# A two-helix minibinder against an OmpR/PhoB-type domain-containing protein

The starting design was a 65-residue minibinder that laid two helices against an OmpR/PhoB-type domain-containing protein from a Rickettsiales bacterium. Every structure and binding effect described here was predicted by computer, and none was measured.

Target sequence: MSKLYTISIIANKSINFIDLQNIVSNKLKKKINLFQSIEQVKIKEKHLNIFIVDLSNNIVEKELKNLSKSFIEKSFFFVLCEKKKKLSIEKNFVFIEVPFKIDYLLSRIEVCIKNFTSFSLPKIGNYLYSHVESSLTIRTKKVFIDLTDMENNFLNFLLKQNKPVEKKVILKEVWGHQKVLETHTLESLVYRLRNKMEKDPKNPSILISVGNKYCISS

Starting binder sequence: MTPEEKERIERLEKELFDLASAAVMKAFELEEARAAGDGELAAELERIIEDLAERAREVWRKLQQ

In silico complex, binder last:
Amino acid sequence: MSKLYTISIIANKSINFIDLQNIVSNKLKKKINLFQSIEQVKIKEKHLNIFIVDLSNNIVEKELKNLSKSFIEKSFFFVLCEKKKKLSIEKNFVFIEVPFKIDYLLSRIEVCIKNFTSFSLPKIGNYLYSHVESSLTIRTKKVFIDLTDMENNFLNFLLKQNKPVEKKVILKEVWGHQKVLETHTLESLVYRLRNKMEKDPKNPSILISVGNKYCISS
Amino acid sequence: MTPEEKERIERLEKELFDLASAAVMKAFELEEARAAGDGELAAELERIIEDLAERAREVWRKLQQ
Repeated sequence: MSKLYTISIIANKSINFIDLQNIVSNKLKKKINLFQSIEQVKIKEKHLNIFIVDLSNNIVEKELKNLSKSFIEKSFFFVLCEKKKKLSIEKNFVFIEVPFKIDYLLSRIEVCIKNFTSFSLPKIGNYLYSHVESSLTIRTKKVFIDLTDMENNFLNFLLKQNKPVEKKVILKEVWGHQKVLETHTLESLVYRLRNKMEKDPKNPSILISVGNKYCISS
Repeated sequence: MTPEEKERIERLEKELFDLASAAVMKAFELEEARAAGDGELAAELERIIEDLAERAREVWRKLQQ
């Protein structure tokens, strides 16, 4: 199950940080808030709370040093500063030396989000499976397989099963009461899925037939 | 929700966050190792990240009750 995230910029309201806010928002397709103080932010529970912090502001530096342990434990910080500083904490802080290229900052944020949100996704073969995104991916590689709605529903159903499932049970549970199915509807879907996800579709190792049943190999 | 269930959930959620945060930091190292062409280090970091992910899946199962 994917985790949700938030992004907030903590900096003085300036053209540079308004521009950064817009660039990050457009890249991630997400509303990004700009605050001048960490005190203005409320941690969103069950989310990864990402902060981009301009440490050139002495007030913000004091706030960062005085954050509660509870706040820090729910947050991940990208700290913009002219010289790397030693905070007496922690694995959740990434220092980015100013001046920096915006593409570098964006790349680091995207790595953070991708790894955090896909981190514990279930595996199907060597793929990470996202029901929400209808996709199969490989961790840290540029492999992306897009699934149709029916392929996604089929894989999600099989993944929840502990045993091979009969074809007629699959038809009922995934297609429901759609009685205008072609005689080979399930087999056609399996054929297309194997072509998408198997190394050798003729000798499947992930989406396996067991008699009149299908399963996902563990 | 009982106080004991709340404490258990908070402990598990903290553990899950810590595992995910560790994996993010290793992913930064992995990106650098790949850029440097250090395939042996990259492979080791990939194993570490996957181990953290397997541990996180176990924690996630405990949260589902």

The binder's first helix ran across a largely nonpolar surface that included the target's Leu48, Phe76, Val94 and Phe116, with salt bridges at either end. Its second helix covered the target's Phe119 and reached Lys123 and Arg139. Each design was made from, and compared with, the best sequence so far, called the parent sequence.

## The ends of the first helix

With glutamate in place of Arg8, the binder was predicted to hold the target about as firmly. Neither side chain made lasting contact with the target, which probably explains why reversing the charge mattered so little.

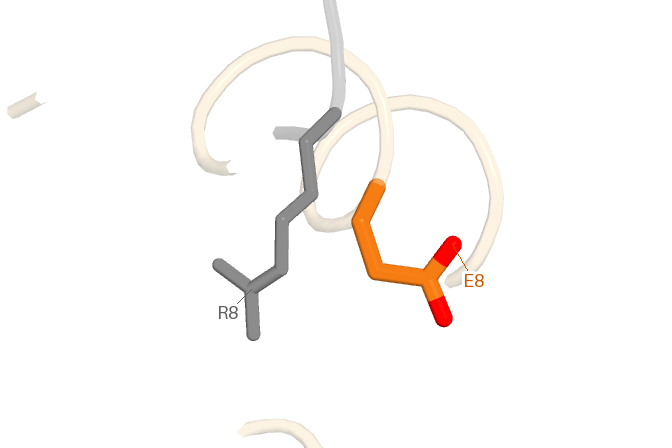
Glutamate in place of Arg8, with the old side chain gray and the new one orange; target residues, blue in the close-ups, are too distant to appear here. Here and below, any dashes link polar atoms that lie close in one sampled model; only those that persist from model to model count as bonds in the text.

The next edits were glutamine in place of Glu31 and aspartate in place of Glu32, and predicted binding improved. Glu31 had only grazed the target's Ser107 and Val111, whereas Gln31 hydrogen-bonded to Ser107 and Arg108. The shorter Asp32 kept the salt bridge to Arg108, and the backbone of binder Phe28 gained a hydrogen bond to that arginine. This polar network plausibly helped, though neither edit was tested alone. The design became the parent sequence.

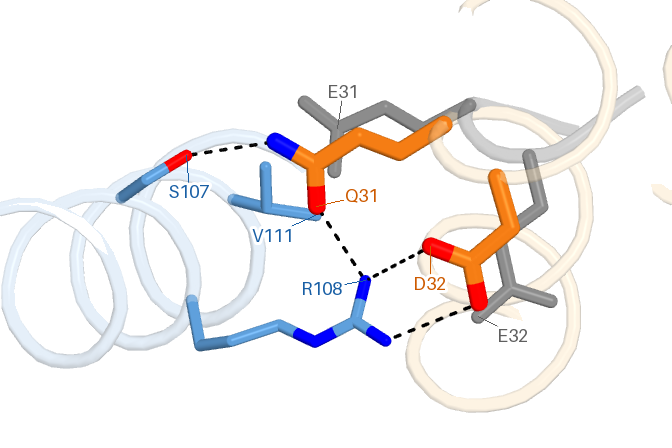
Glutamine in place of Glu31 and aspartate in place of Glu32, beside target Ser107, Arg108 and Val111.

## Around the target's Asn115, Phe116 and Lys46

The binder was then given isoleucine in place of Ala27 and serine in place of Arg57, with no net effect on modelled binding. Ile27 rested on the target's Asn115, as alanine had. Ser57 gave up arginine's hydrogen bond to the backbone of target Leu121, but also removed a positive charge near Arg139. Elsewhere, binder Trp60 gained packing and Gln31 lost its hydrogen bonds, so gains and losses may have cancelled.

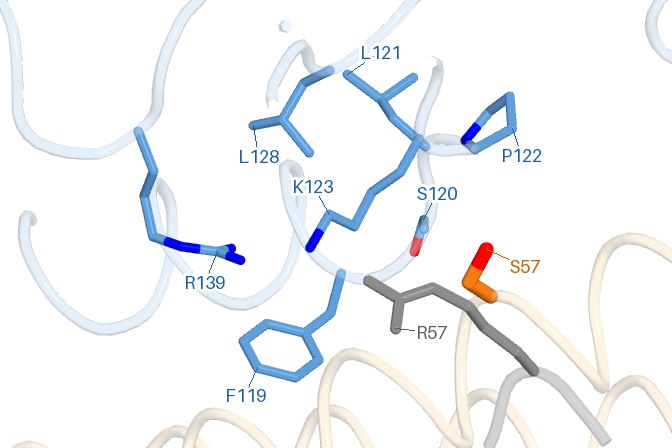
Serine in place of Arg57, near target Ser120, Leu121, Lys123 and Arg139.

With glycine in place of Ala20, the binder was expected to grip about as well as the parent sequence. Alanine's methyl group had nestled against the target's Phe116 and Phe119, which glycine hardly reached. That small contact seemed dispensable.

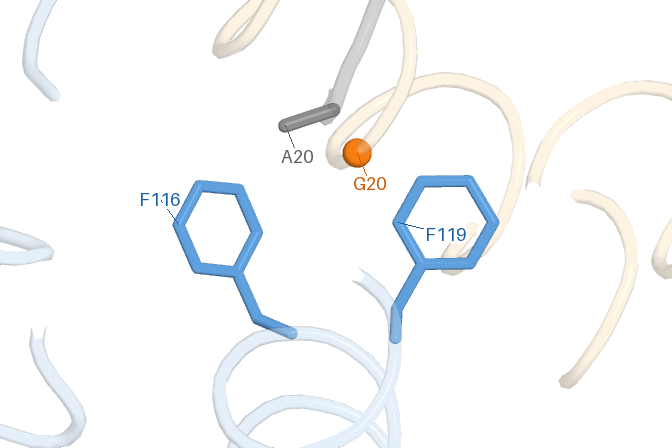
Glycine in place of Ala20, facing target Phe116 and Phe119.

Aspartate in place of Glu13 left computed binding essentially unchanged. The shorter acid lost the salt bridge that the parent sequence made to the target's Lys46. Ion pairs at the edge of an interface compete with water and often contribute little.

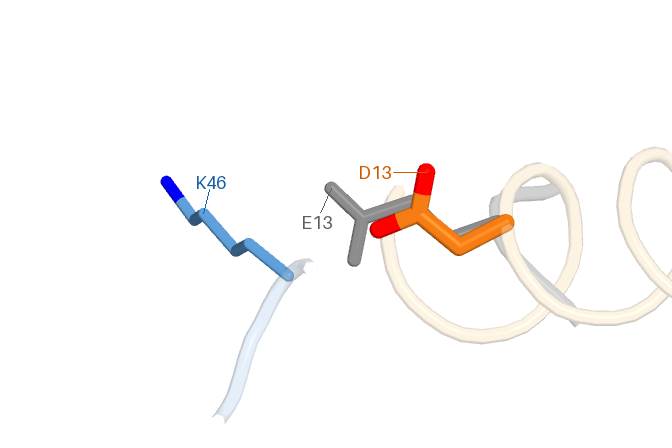
Aspartate in place of Glu13, near target Lys46.

## The nonpolar face of the first helix

The binder was next changed by threonine in place of Phe28, and a large loss of predicted binding followed. The phenyl ring had lain among the target's Phe76, Phe78, Val94, Val111 and Arg108. Threonine kept the backbone hydrogen bond and the packing at Arg108, but left the other residues untouched. A small polar side chain apparently could not replace a ring in this hydrophobic pocket.

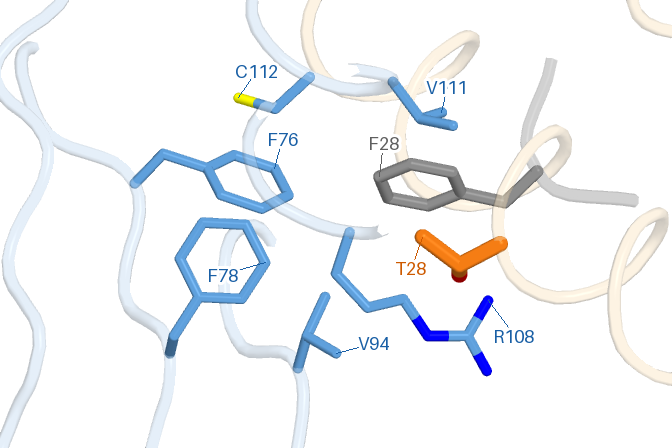
Threonine in place of Phe28, among target Phe76, Phe78, Val94, Arg108 and Val111.

With aspartate in place of both Phe17 and Ala20, the modelled hold on the target was far weaker. Phe17 had packed against the target's Leu48, Glu73, Lys74, Ser75 and Phe116, while Asp17 merely brushed Glu73. Asp20 found a salt bridge to target Lys3 but set a charge against Phe119, and the binder shifted on the target. Both the lost ring and the new charges on a nonpolar surface could have contributed.

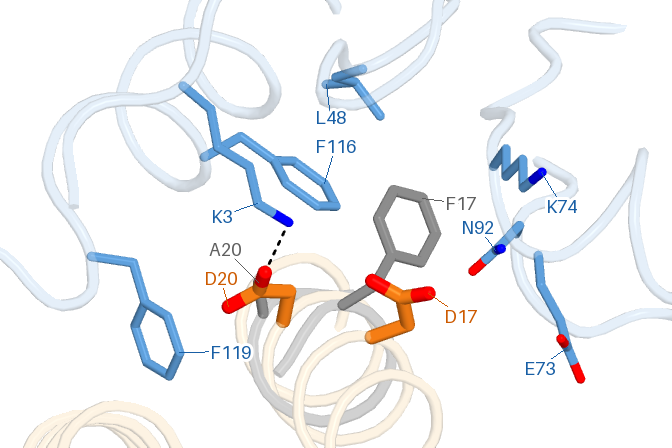
Aspartate in place of Phe17 and Ala20, with target Lys3, Leu48, Glu73, Phe116 and Phe119.

## The surroundings of the target's Phe119

Serine in place of Ala23 gave predicted binding level with the parent sequence. Serine kept alanine's contact with the target's Phe119 and added a hydrogen bond to Asn115. The new bond may only have repaid the cost of taking a hydroxyl out of water.

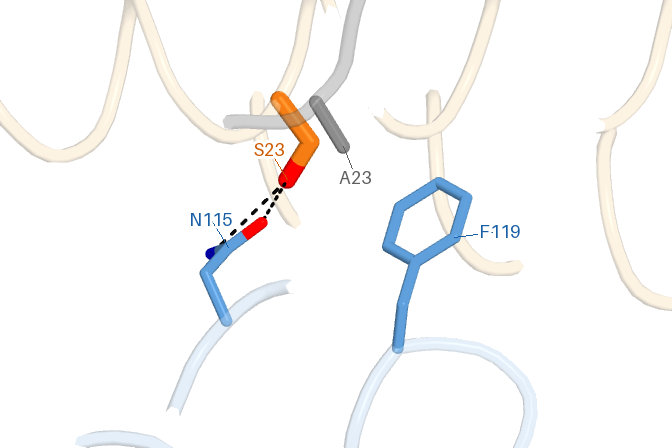
Serine in place of Ala23, beside target Asn115 and Phe119.

The binder then received leucine in place of Ile49 and methionine in place of Leu52, with no net computed effect. Ile49 had only skimmed the target, and Leu49 made no persistent contact. Met52 covered the target's Phe119 as leucine had, suggesting that either nonpolar chain could serve.

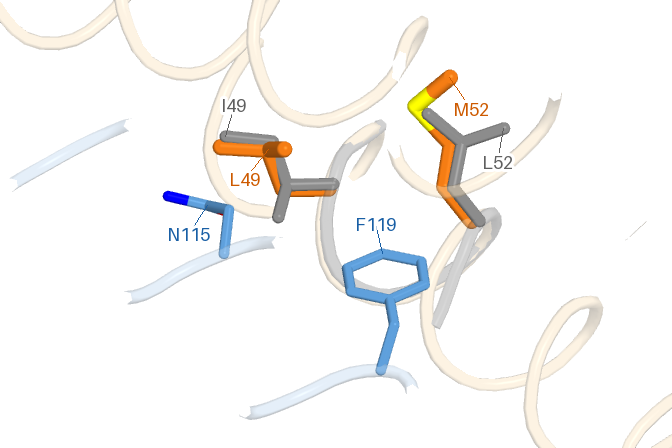
Leucine in place of Ile49 and methionine in place of Leu52, near target Asn115 and Phe119, with the old binder laid onto the new pose.

With phenylalanine in place of Ala20 and leucine in place of Val24, the binder was predicted to hold the target less firmly. Phe20 extended its contacts to the target's Leu48 and Asn115, and Leu24 reached Val111 and Asn115. However, both position 24 and binder Phe17 lost contact with target Phe116. The added bulk may have crowded the existing packing.

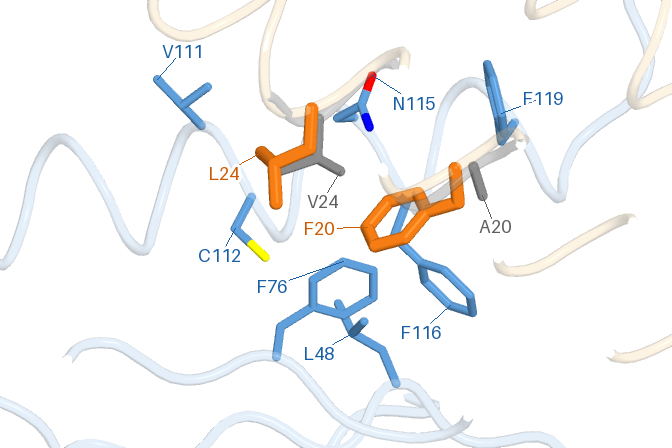
Phenylalanine in place of Ala20 and leucine in place of Val24, against target Leu48, Phe76, Asn115, Phe116 and Phe119.

## The charged rims

Methionine in place of Glu50 left expected binding about where it was. Glutamate had formed salt bridges with the target's Lys123 and Arg139, while methionine found no stable partner. Like the bridge from Glu13, these seemed to add little.

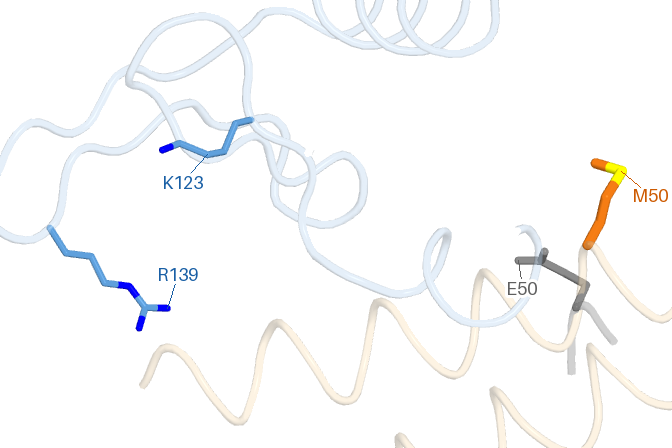
Methionine in place of Glu50, near target Lys123 and Arg139.

The following design had glutamate in place of Asp32 and serine in place of Glu46, and modelled binding was impaired. Glu32 still paired with the target's Arg108, but binder Gln31 lost its hydrogen bond to that residue. Ser46 lacked glutamate's contact with target Thr140. The longer acid may have disturbed the network around Arg108, although the two edits could not be separated.

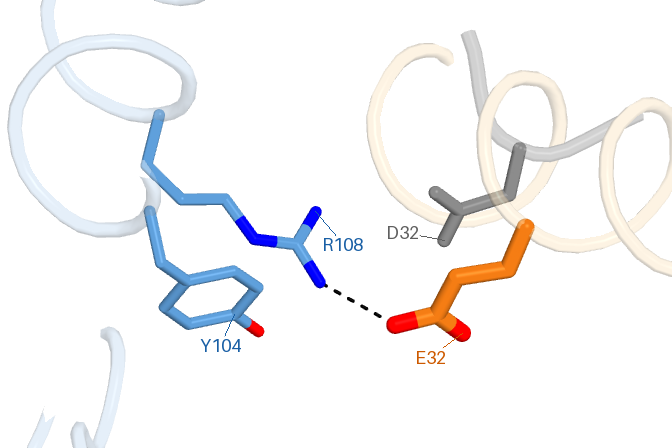
Glutamate in place of Asp32, beside target Tyr104 and Arg108.

## Packing along both helices

With leucine in place of Val24 as the only edit, the predicted hold was about as firm as before. Leucine kept valine's contacts with the target's Phe76, Cys112 and Phe116 and added Val111 and Asn115. This pointed to Phe20, alone or combined with leucine, as the source of the earlier loss.

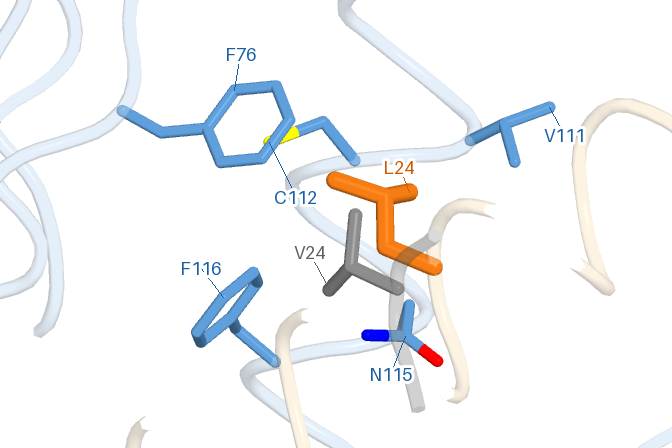
Leucine in place of Val24, among target Phe76, Val111, Cys112, Asn115 and Phe116.

Isoleucine in place of Leu52 and proline in place of Ala56 made little difference to computed binding. Both still lay on the target's Phe119. Binder Glu50 lost its salt bridges, while Glu54 gained one to target Lys123. Proline usually strains a helix, and the contacts did not explain why it was tolerated.

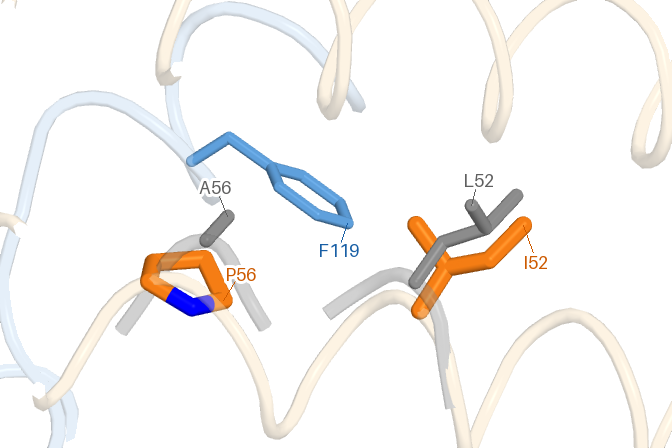
Isoleucine in place of Leu52 and proline in place of Ala56, beside target Phe119, with the old binder laid onto the new pose.

The binder was changed by methionine in place of Leu16 and glutamate in place of Phe17, and predicted binding weakened. Position 16 had no consistent contact before or after. Glu17 only grazed the target's Glu73 and Lys74, abandoning the ring's contacts with Leu48 and Phe116. The lost ring was the likelier cause, though position 17 was never edited alone.

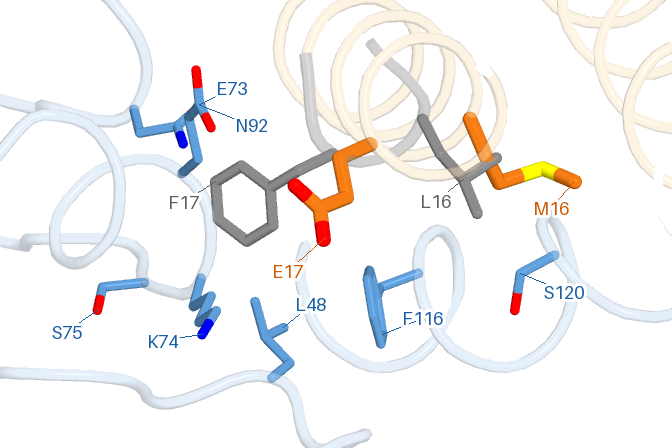
Methionine in place of Leu16 and glutamate in place of Phe17, near target Leu48, Glu73, Lys74 and Phe116.

## The second helix and its neighbors

With methionine in place of Ala53, the binder was modelled as holding the target more firmly. Alanine had touched only the target's Phe119, whereas methionine also reached Asn115 and Arg139. Its flexible nonpolar chain probably filled space that a methyl group left open, outweighing the contacts with Phe119 lost by binder Leu19 and Ala23. This design became the parent sequence.

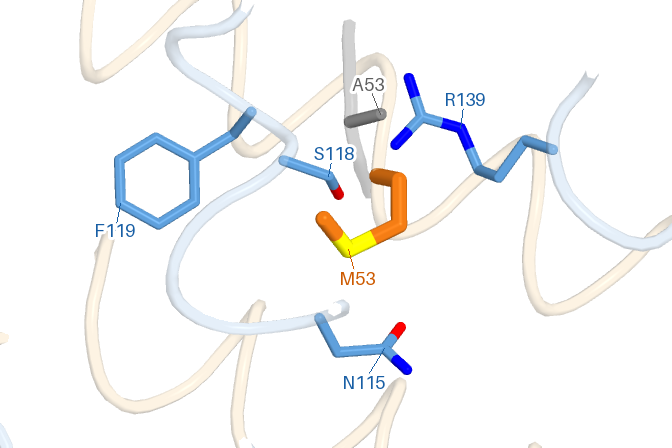
Methionine in place of Ala53, among target Asn115, Ser118, Phe119 and Arg139.

Glycine in place of Ala23 and asparagine in place of Arg57 improved predicted binding over that parent sequence. Position 23 made only glancing contact either way. Arg57 had hydrogen-bonded to the backbone of target Phe119 and Leu121 while holding a positive charge near Arg139. Neutral Asn57 bonded instead to the backbone of Lys123. Relieving repulsion while keeping a backbone bond may have helped, since the earlier Ser57 design did only the former and gained nothing. Neither edit was isolated, and both were kept.

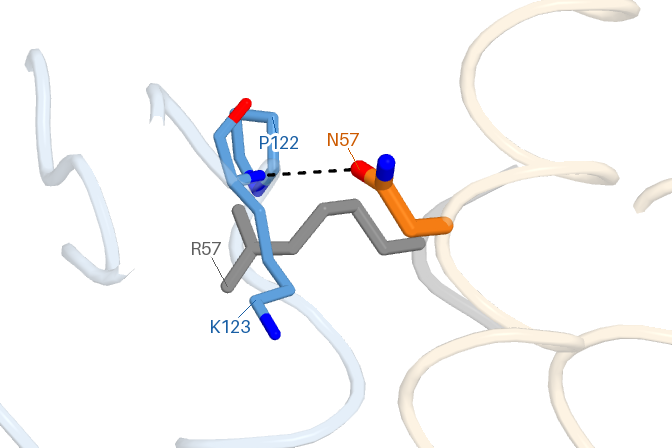
Asparagine in place of Arg57, beside target Pro122 and Lys123, with the old binder laid onto the new pose.

## What the target asked of a binder

That last design was the best overall, carrying Gly23, Gln31, Asp32, Met53 and Asn57. Its interface was modelled with confidence, and its predicted binding was far better than that of the starting design.

Final binder sequence: MTPEEKERIERLEKELFDLASAGVMKAFELQDARAAGDGELAAELERIIEDLMERANEVWRKLQQ

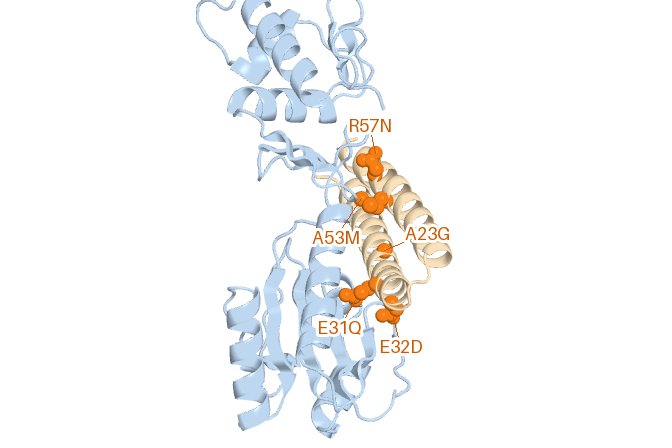
The final complex, with the target pale blue, the binder pale orange and the side chains that differ from the start as orange spheres.

The predictions favored aromatic anchors on the first helix: Phe28 in the pocket around the target's Phe76, Phe78 and Val94, and probably Phe17 against Leu48 and Phe116. Between them, they favored a small residue at binder position 20 and accepted valine or leucine at 24. On the second helix they favored nonpolar cover for target Phe119, particularly a long, flexible side chain at 53. At the rims, with less certainty because the edits came in pairs, they favored Gln31 and Asp32 beside target Arg108, and a neutral amide at 57 to meet the backbone of Lys123.

The changes to avoid were a small polar residue at binder position 28 and, judging from paired edits, an acid at 17 and bulk or charge at 20. The outlying salt bridges from Glu13 and Glu50 could each be given up at little predicted cost.